# Reading a minibinder interface, edit by edit

Our starting design was a helical minibinder of 65 residues, modelled against the UPF0102 protein A3F66_04975 from unclassified Candidatus Dependentiae.

Target, possibly one domain of the protein: MEKHSEIDFSSNQVSGNFGEELVSEFLTKHGFKVLHRNYRQRYGEIDLIAEKDEVVAFVEVKFRQNEYFNLSDVITYSKQKKIILAAKHFIAMNNFVDKVFRFDVALILKEGDDFKINYIENAFIES

Starting binder: MSIAELIRLLKNAAVDLFLAIEDGEDTEEARETVREALEAARRQGVGDNEEARRYYEILKRILEQ

Predicted complex (target, then binder):
Amino acid sequence: MEKHSEIDFSSNQVSGNFGEELVSEFLTKHGFKVLHRNYRQRYGEIDLIAEKDEVVAFVEVKFRQNEYFNLSDVITYSKQKKIILAAKHFIAMNNFVDKVFRFDVALILKEGDDFKINYIENAFIES
Amino acid sequence: MSIAELIRLLKNAAVDLFLAIEDGEDTEEARETVREALEAARRQGVGDNEEARRYYEILKRILEQ
């Protein structure tokens, strides 16, 4: 029996898939194990979920033109709430022991004729 | 060009496109650059390189949308 993964090719979803691919490679090179990609619930979604040592990181991927220090312009409070709700669901469905849960942002930035990933640990917290 | 150079060309073209989309800019020039990168990949071939095939297919689908 052939298994098919459903891929959403709307313009927003295709750009999300590309960014996720770039950041997944970055995370793997930095010692993370990618646990899940594009984790979706009715009330929110998480681009990447990755684990390294005692840390489980919930990662939002964004394309940005420059490195602004104002993270509220990068990820809105409404989006943060949706990510937190989806993360709570993911944690409830898994038996994590002695893990620290963290919300990170990976910015894909142009640098000359190339690009870089500016990875922001603890970009926001559950409040 | 090498396969590594081709992969870098594909990735950079796509990043330029998504930056233009994110900024609400006109994307026509960036889309043309992606088309040129895809054409280069078609002419050279991606062979058995899994990464090159993956990015080629992703970018092809982006332009078809």
């Amino acid at each position: 029996m052939e298994k098919h993964s459903e891929i959403d090719f709307s313009s927003n979803q295709v750009s999300g898939n590309f960014g996720e691919e770039l950041v997944s490679e970055f995370l793997t090179k930095h010692g993370f194990k990618v646990l899940h990609r594009n984790y979706r619930q009715r009330y929110g979604e998480i681009d990447l979920i990755a684990e390294k040592d005692e840390v489980v990181a919930f990662v939002e991927v964004k394309f940005r033109q420059n490195e602004y220090f104002n993270l509220s312009d990068v990820i809105t409070y409404s989006k943060q709430k949706k990510i937190i709700l989806a993360a709570k669901h993911f944690i409830a469905m898994n038996n994590f022991v002695d893990k620290v849960f963290r919300f990170d942002v990976a910015l894909i930035l142009k640098e000359g004729d190339d690009f870089k990933i500016n990875y922001i640990e603890n970009a926001f917290i559950e409040s | 060009m090498s396969i590594a150079e081709l992969i870098r060309l594909l990735k950079n073209a796509a990043v330029d496109l998504f930056l233009a989309i994110e900024d609400g800019e006109d994307t026509e020039e960036a889309r043309e650059t992606v088309r040129e990168a895809l054409e280069a990949a078609r002419r050279q071939g991606v062979g058995d390189n899994e990464e090159a095939r993956r990015y080629y297919e992703i970018l092809k689908r982006i332009l078809e949308q």

The binder lay against the target with its first and third helices. From helix 1, Ala14, Val15 and Phe18 gathered around the target's Phe18, joined by Tyr55, Ile58 and Leu59 from helix 3. Around them, binder Lys11, Asp16 and Arg54 formed salt bridges. Both chains have a Phe18, so we will keep track of whose is whose.

Every structure and binding effect here came from computation, and none from measurement. Each mutant was compared with the template, meaning the best design up to that point.

## 1. F18L

The binder's Phe18 rested against target Ser15, Phe18 and Phe63. Changing it to leucine was predicted to weaken binding. The mutant had no reliable pose, so its contacts are unknown, but a shorter, branched side chain may fit poorly between those target rings.

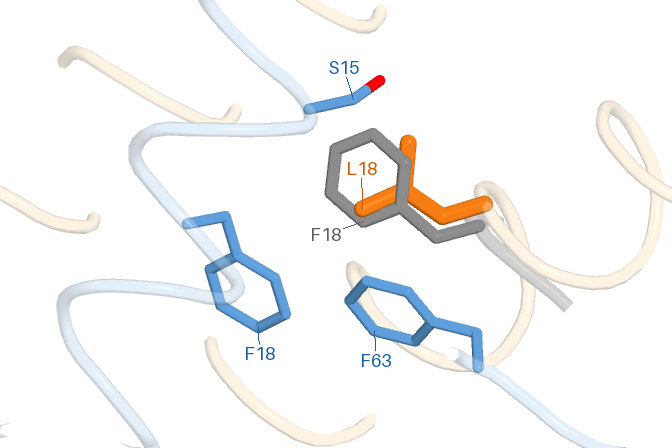
F18L beside target Ser15, Phe18 and Phe63, with the old side chain gray, the new one orange and the target's residues blue. These views use one predicted model apiece and draw its polar contacts as dashes; the text follows the consensus of the predictions, so the two can differ.

## 2. F18N/I58W

Here the same ring became asparagine, while binder Ile58, which touched the target's Phe18, became tryptophan. The predicted effect was negative. Asn18 reached only target Phe63, Trp58 stayed on target Phe18, and binder Tyr55 lost its packing against target Glu25. A small amide probably covers this greasy patch badly, though the bulky tryptophan could share the blame.

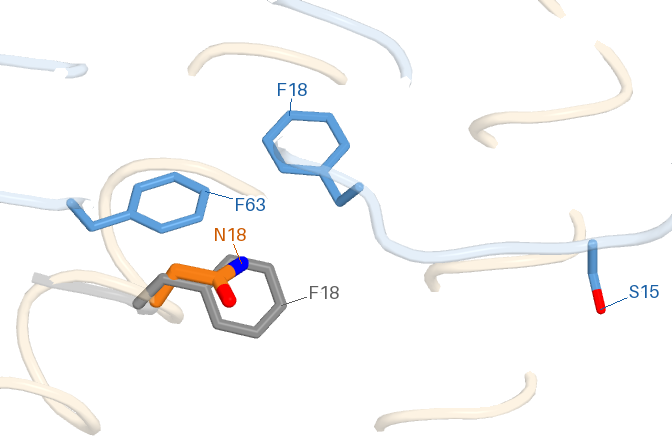
F18N with target Ser15, Phe18 and Phe63.

## 3. L19T/I62V

Binder Leu19 lay across target Phe63, Arg64, Gln65 and Lys110, and binder Ile62 touched target Val14. Shortening both was predicted to be deleterious. No trustworthy pose emerged. Each edit removed nonpolar surface, so either might have loosened the fit.

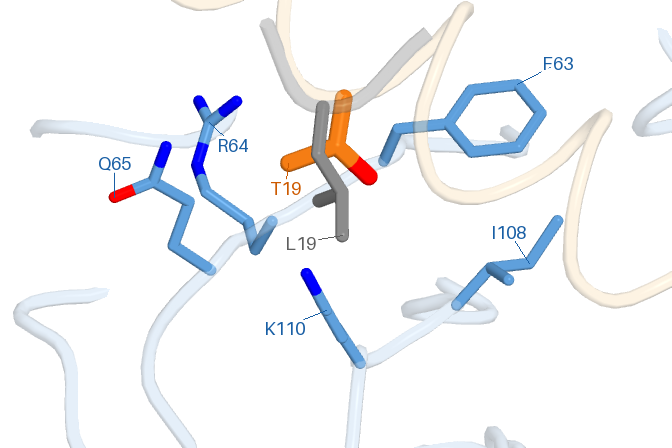
L19T among target Phe63, Arg64, Gln65, Ile108 and Lys110.

## 4. V15R

Binder Val15 nestled among target Phe18, Ile108 and Phe115. Arginine in its place was predicted to weaken binding severely, and the complex could not be modelled with confidence. A long, charged side chain would likely find neither room nor a charge partner in that hydrophobic hollow.

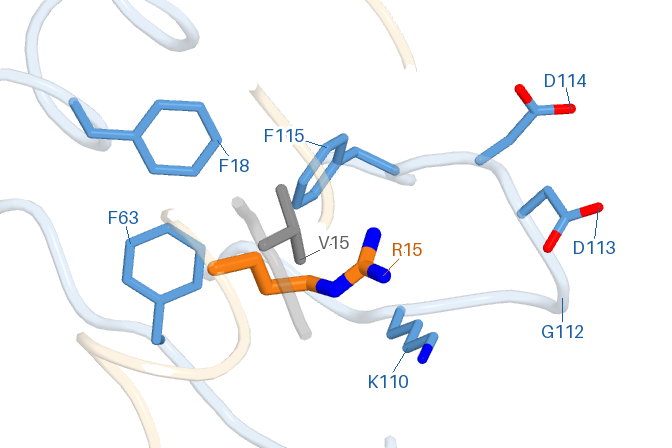
V15R near target Phe18, Phe63, Lys110, Asp113, Asp114 and Phe115.

## 5. L19F/R61M

This mutant put a ring at binder Leu19, over the target's Phe63 to Gln65 stretch, and methionine at binder Arg61, which leaned on target Phe9. The predicted effect was strongly negative, with no dependable pose. Phenylalanine may be too bulky for the leucine's site, but the two edits cannot be separated.

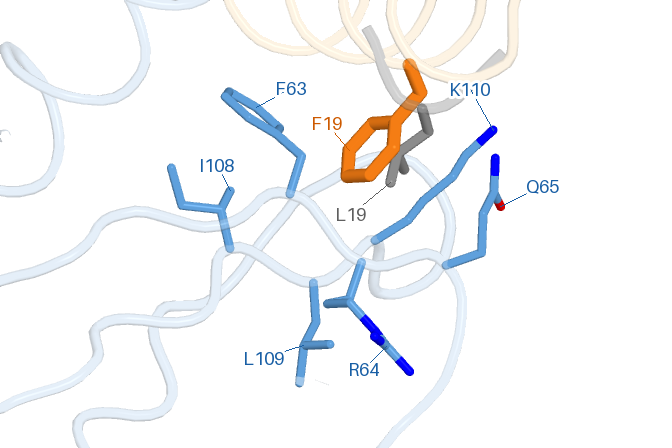
L19F with target Phe63, Arg64, Gln65, Ile108 and Lys110.

## 6. Q65L

The binder's last residue, Gln65, only grazed target Phe9 and Ser10. A leucine there was predicted to weaken binding. The pose became uncertain, and such faint original contacts do not explain why.

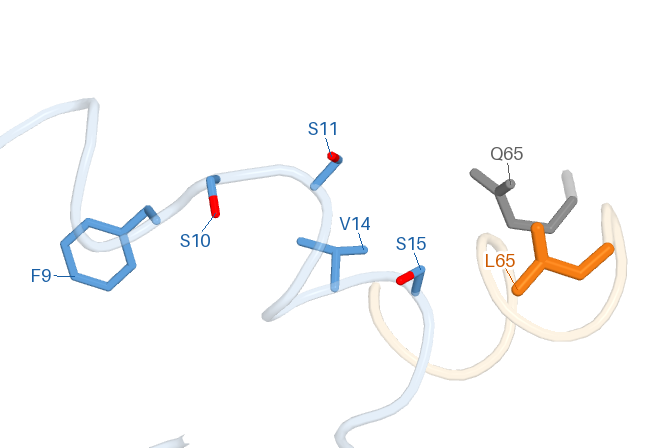
Q65L near target Phe9, Ser10, Ser11, Val14 and Ser15.

## 7. I62V

Next came I62V alone, trimming one carbon from the binder side chain that met target Val14. The edit was predicted to be deleterious, and left no convincing pose. Valine may fall short of its partner. This edit could therefore account for the loss in mutant 3, leaving the effect of L19T unresolved.

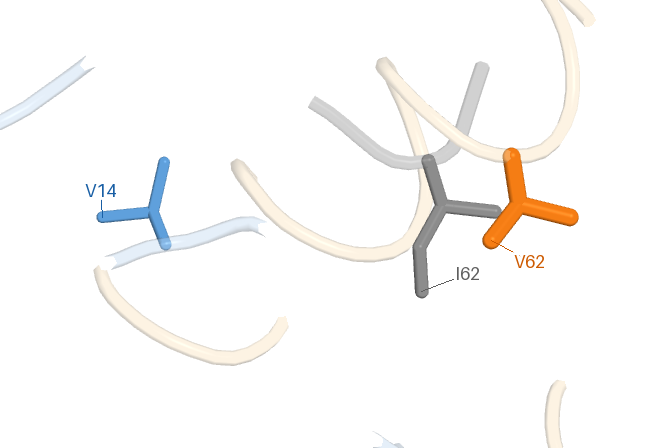
I62V opposite target Val14.

## 8. R61K

Swapping binder Arg61 for lysine kept the positive charge beside target Phe9. This was predicted to be neutral. Lys61 made no lasting contact with the target, which suggests that the arginine's touch on Phe9 had been worth little.

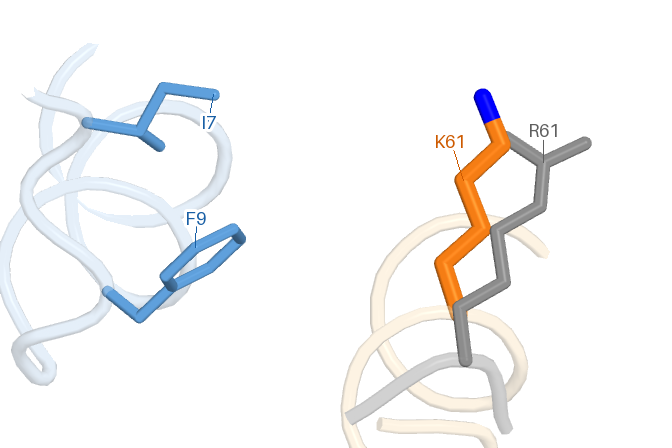
R61K near target Ile7 and Phe9.

## 9. F18M/Y55F

Binder Phe18, on target Ser15, Phe18 and Phe63, became methionine. Binder Tyr55, which lay against target Phe18, Glu21, Leu22 and Glu25 and hydrogen-bonded to Glu25, lost its hydroxyl. Together the edits were predicted to strengthen binding, and this mutant became the template.

Both new side chains kept the old packing partners, although the hydrogen bond was gone. Binder Ile58 gained contact with target Glu21, while binder Asp23 stopped packing against target Gln65. Flexible methionine may follow the surface where leucine could not, and phenylalanine has no hydroxyl to strip of water. Either edit could have supplied the gain.

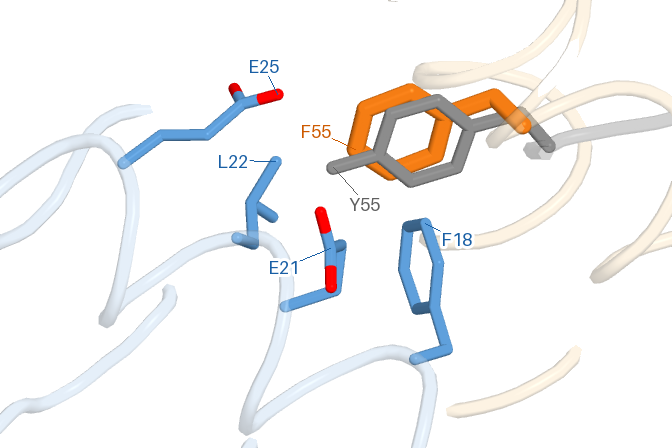
Y55F against target Phe18, Glu21, Leu22 and Glu25.

## 10. A14L/F55V

Binder Ala14 sat against the target's Phe18, and the new Phe55 spanned target Phe18, Glu21, Leu22 and Glu25. Enlarging the first and shrinking the second was predicted to be highly deleterious. No credible pose remained. Leucine may have crowded the target's ring, valine may have left a gap, or both.

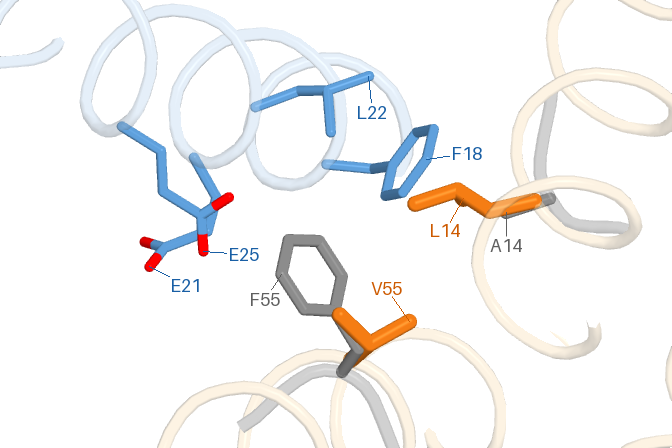
F55V and A14L, laid onto the earlier design's pose, with target Phe18, Glu21, Leu22 and Glu25.

## 11. M18K

Binder Met18, touching target Ser15, Phe18 and Phe63, was exchanged for lysine. The predicted effect was large and negative. Lys18 held on to Phe63 alone. Since both side chains are long and flexible, the likely trouble was placing a charge against aromatic surface with no acid to pair with.

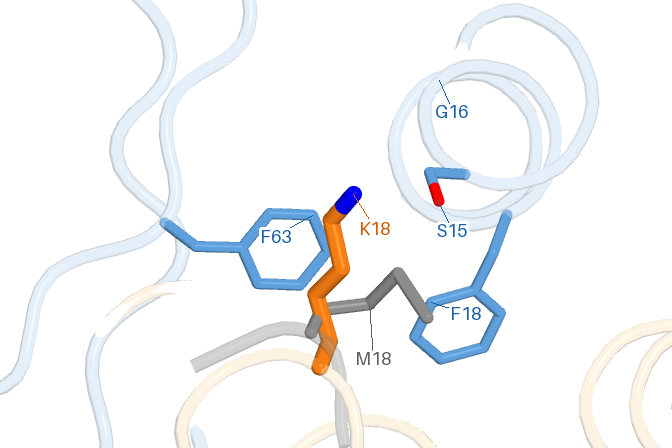
M18K beside target Ser15, Gly16, Phe18 and Phe63.

## 12. L59F/I62F

In this template, binder Leu59 met the target's Phe18, while binder Ile62 merely brushed target Val14 and Phe18. Making both phenylalanine was predicted to weaken binding greatly. Phe59 still touched target Phe18, Phe62 settled on target Val14, and binder Ile58 reached target Asn17. These contacts do not explain the loss, though two added rings might strain the binder's own packing.

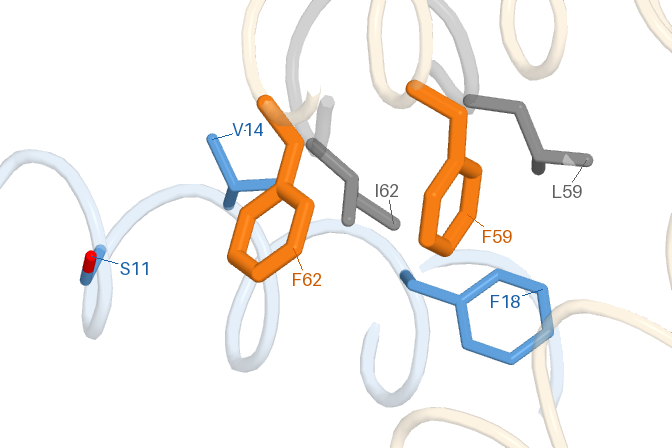
I62F and L59F with target Ser11, Val14 and Phe18.

## 13. L59V/R61E

Binder Leu59, on the target's Phe18, was shortened to valine, and binder Arg61, now resting on target Val14, became glutamate. The pair was predicted to strengthen binding substantially, and both edits entered the template.

Val59 kept its contact with target Phe18, while Glu61 hardly reached Val14. No new contact accounts for the gain. A smaller residue may have let helix 3 settle, or the charge reversal may have helped, but neither was tested alone.

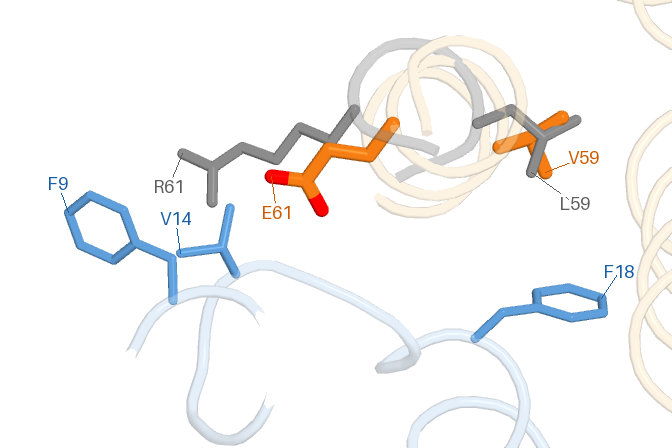
L59V and R61E with target Phe9, Val14 and Phe18.

## 14. D16F/E61Y

Two binder acids became aromatic: Asp16, which formed a salt bridge with target Lys110, and Glu61, which skimmed target Val14. The predicted effect was negative.

Phe16 lay on target Lys110, Asp113 and Asp114. Tyr61 touched target Ser11 and Val14 and hydrogen-bonded to the Ser11 backbone, and binder Asn12 gained a hydrogen bond to target Asp114. However, binder Ile58 left target Glu21, and Val59 left target Phe18. New contacts at the rim may have come at the expense of the center.

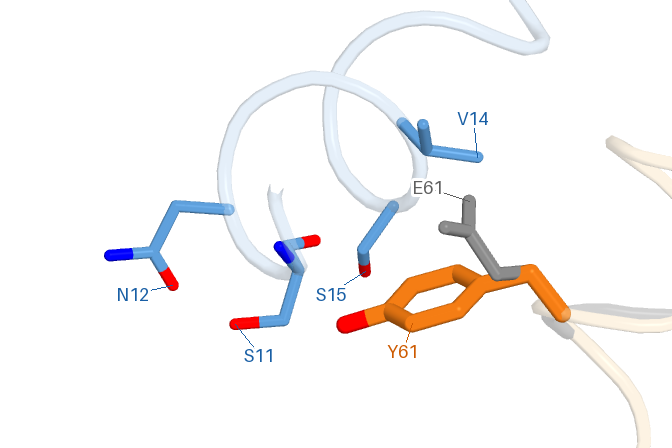
E61Y, with the old binder laid onto the new pose, near target Ser11, Asn12, Val14 and Ser15.

## 15. M18F

Binder Met18, by now touching target Phe18 and Phe63, was returned to phenylalanine. The reversal was predicted to be neutral, so the template kept methionine. The ring added contacts with target Val14 and Ser15, to no evident benefit. Either residue apparently suits the site, which hints that Y55F drove the gain in mutant 9, although the background had since changed.

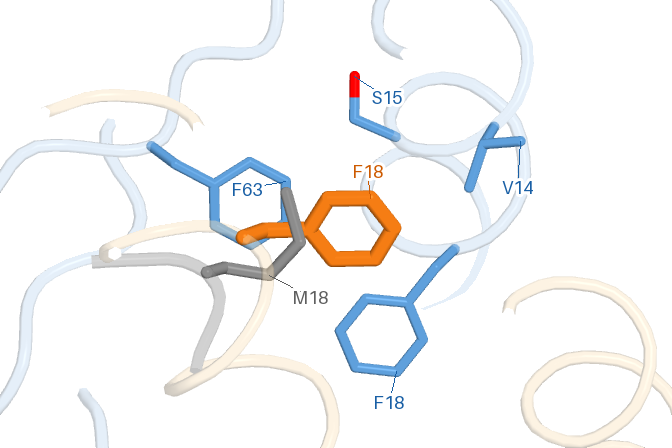
M18F with target Val14, Ser15, Phe18 and Phe63.

## 16. D16S/V59I

Serine replaced binder Asp16, the salt-bridge partner of target Lys110, and isoleucine replaced binder Val59, on the target's Phe18. Predicted binding was essentially unchanged, and the template stood. Ser16 hydrogen-bonded to Lys110, and Ile59 kept the contact with Phe18. Unless the edits offset each other, a neutral polar partner seems enough for that lysine.

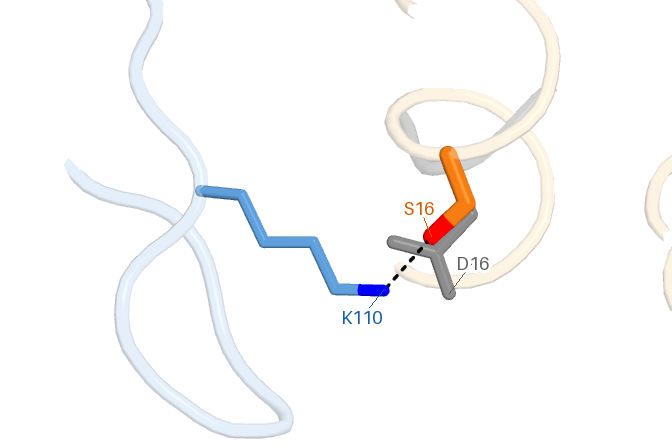
D16S beside target Lys110.

## 17. A14N/R54Q

Binder Ala14, against the target's Phe18, became asparagine, and binder Arg54, bridging target Glu21 and Glu25, became glutamine. This mutant was predicted to weaken binding sharply.

Asn14 still touched target Phe18, and Gln54 packed against Glu21 and hydrogen-bonded to it. Both salt bridges vanished, however, and binder Phe55 lost contact with target Glu25. Removing a positive charge from this acidic patch is a plausible cause, as is pressing an amide against the target's ring.

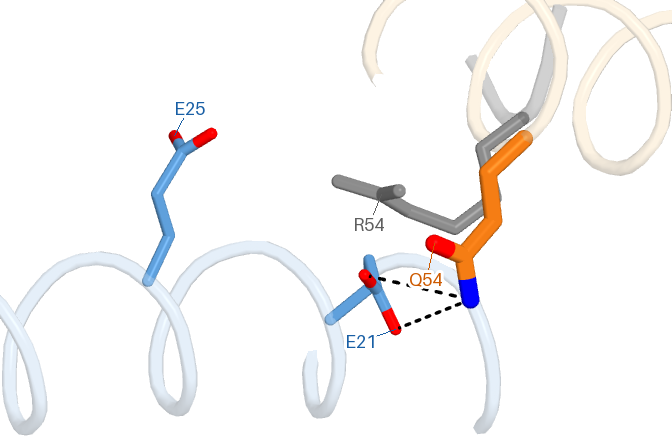
R54Q facing target Glu21 and Glu25.

## 18. I58L

Binder Ile58, lying on target Phe18 and Glu21, was changed to its isomer leucine. The edit was predicted to be beneficial and was carried forward. Leu58 kept both partners and also reached target Asn17. Moving the branch away from the backbone probably improved the fit, and leucine also tends to favor a helix.

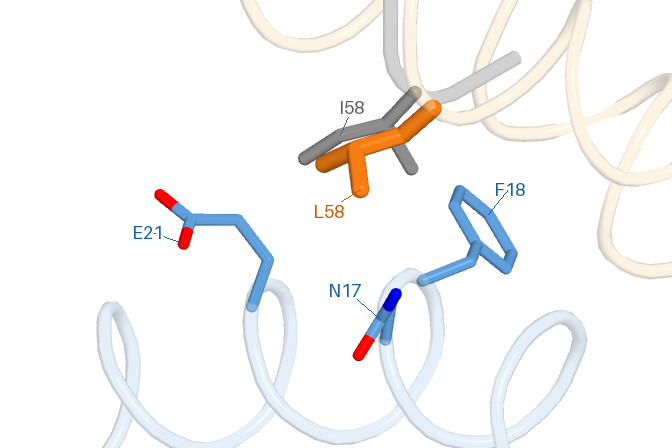
I58L against target Asn17, Phe18 and Glu21.

## The final design and what the target favors

The best design overall was mutant 18, carrying F18M/Y55F/I58L/L59V/R61E. Its interface was modelled with confidence, and it was predicted to bind far more strongly than the start.

Final binder: MSIAELIRLLKNAAVDLMLAIEDGEDTEEARETVREALEAARRQGVGDNEEARRFYELVKEILEQ

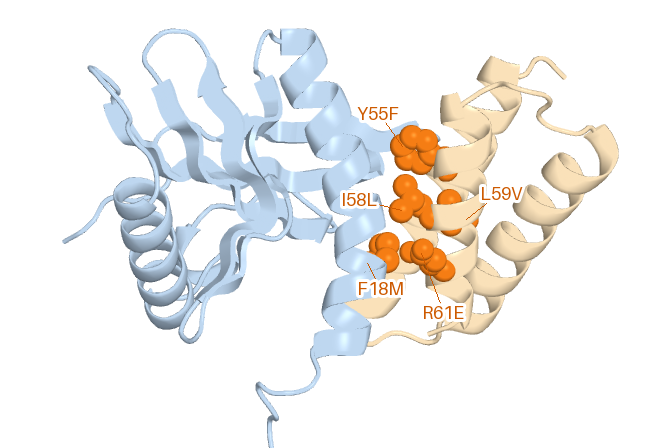
The whole final complex, with the target pale blue, the binder pale orange and the side chains that differ from the start as orange spheres.

The predictions favor a close-fitting nonpolar ring of side chains around the target's Phe18. On the binder, that means valine at 15, methionine or phenylalanine at 18, phenylalanine at 55, leucine at 58, valine or isoleucine at 59, and isoleucine at 62. Alanine at 14 and leucine at 19 also look worth keeping, although they were changed only alongside other edits.

At the rim, the predictions favor a positive charge facing target Glu21 and Glu25, supplied by binder Arg54, with the untested Lys11 also pairing with Glu25. A small polar residue at binder position 16 appears to suit target Lys110. Position 61 seems to need no firm contact, and glutamate there was part of the largest gain.

The clearest things to avoid are positive charges at binder positions 15 and 18. Leucine at 18 or 65 and valine at 62 were also disfavored, as was every pair that introduced an aromatic ring at 16, 19, 58, 59, 61 or 62. In these models, the target rewarded a well-shaped hydrophobic center more than added bulk or extra contacts at its edges.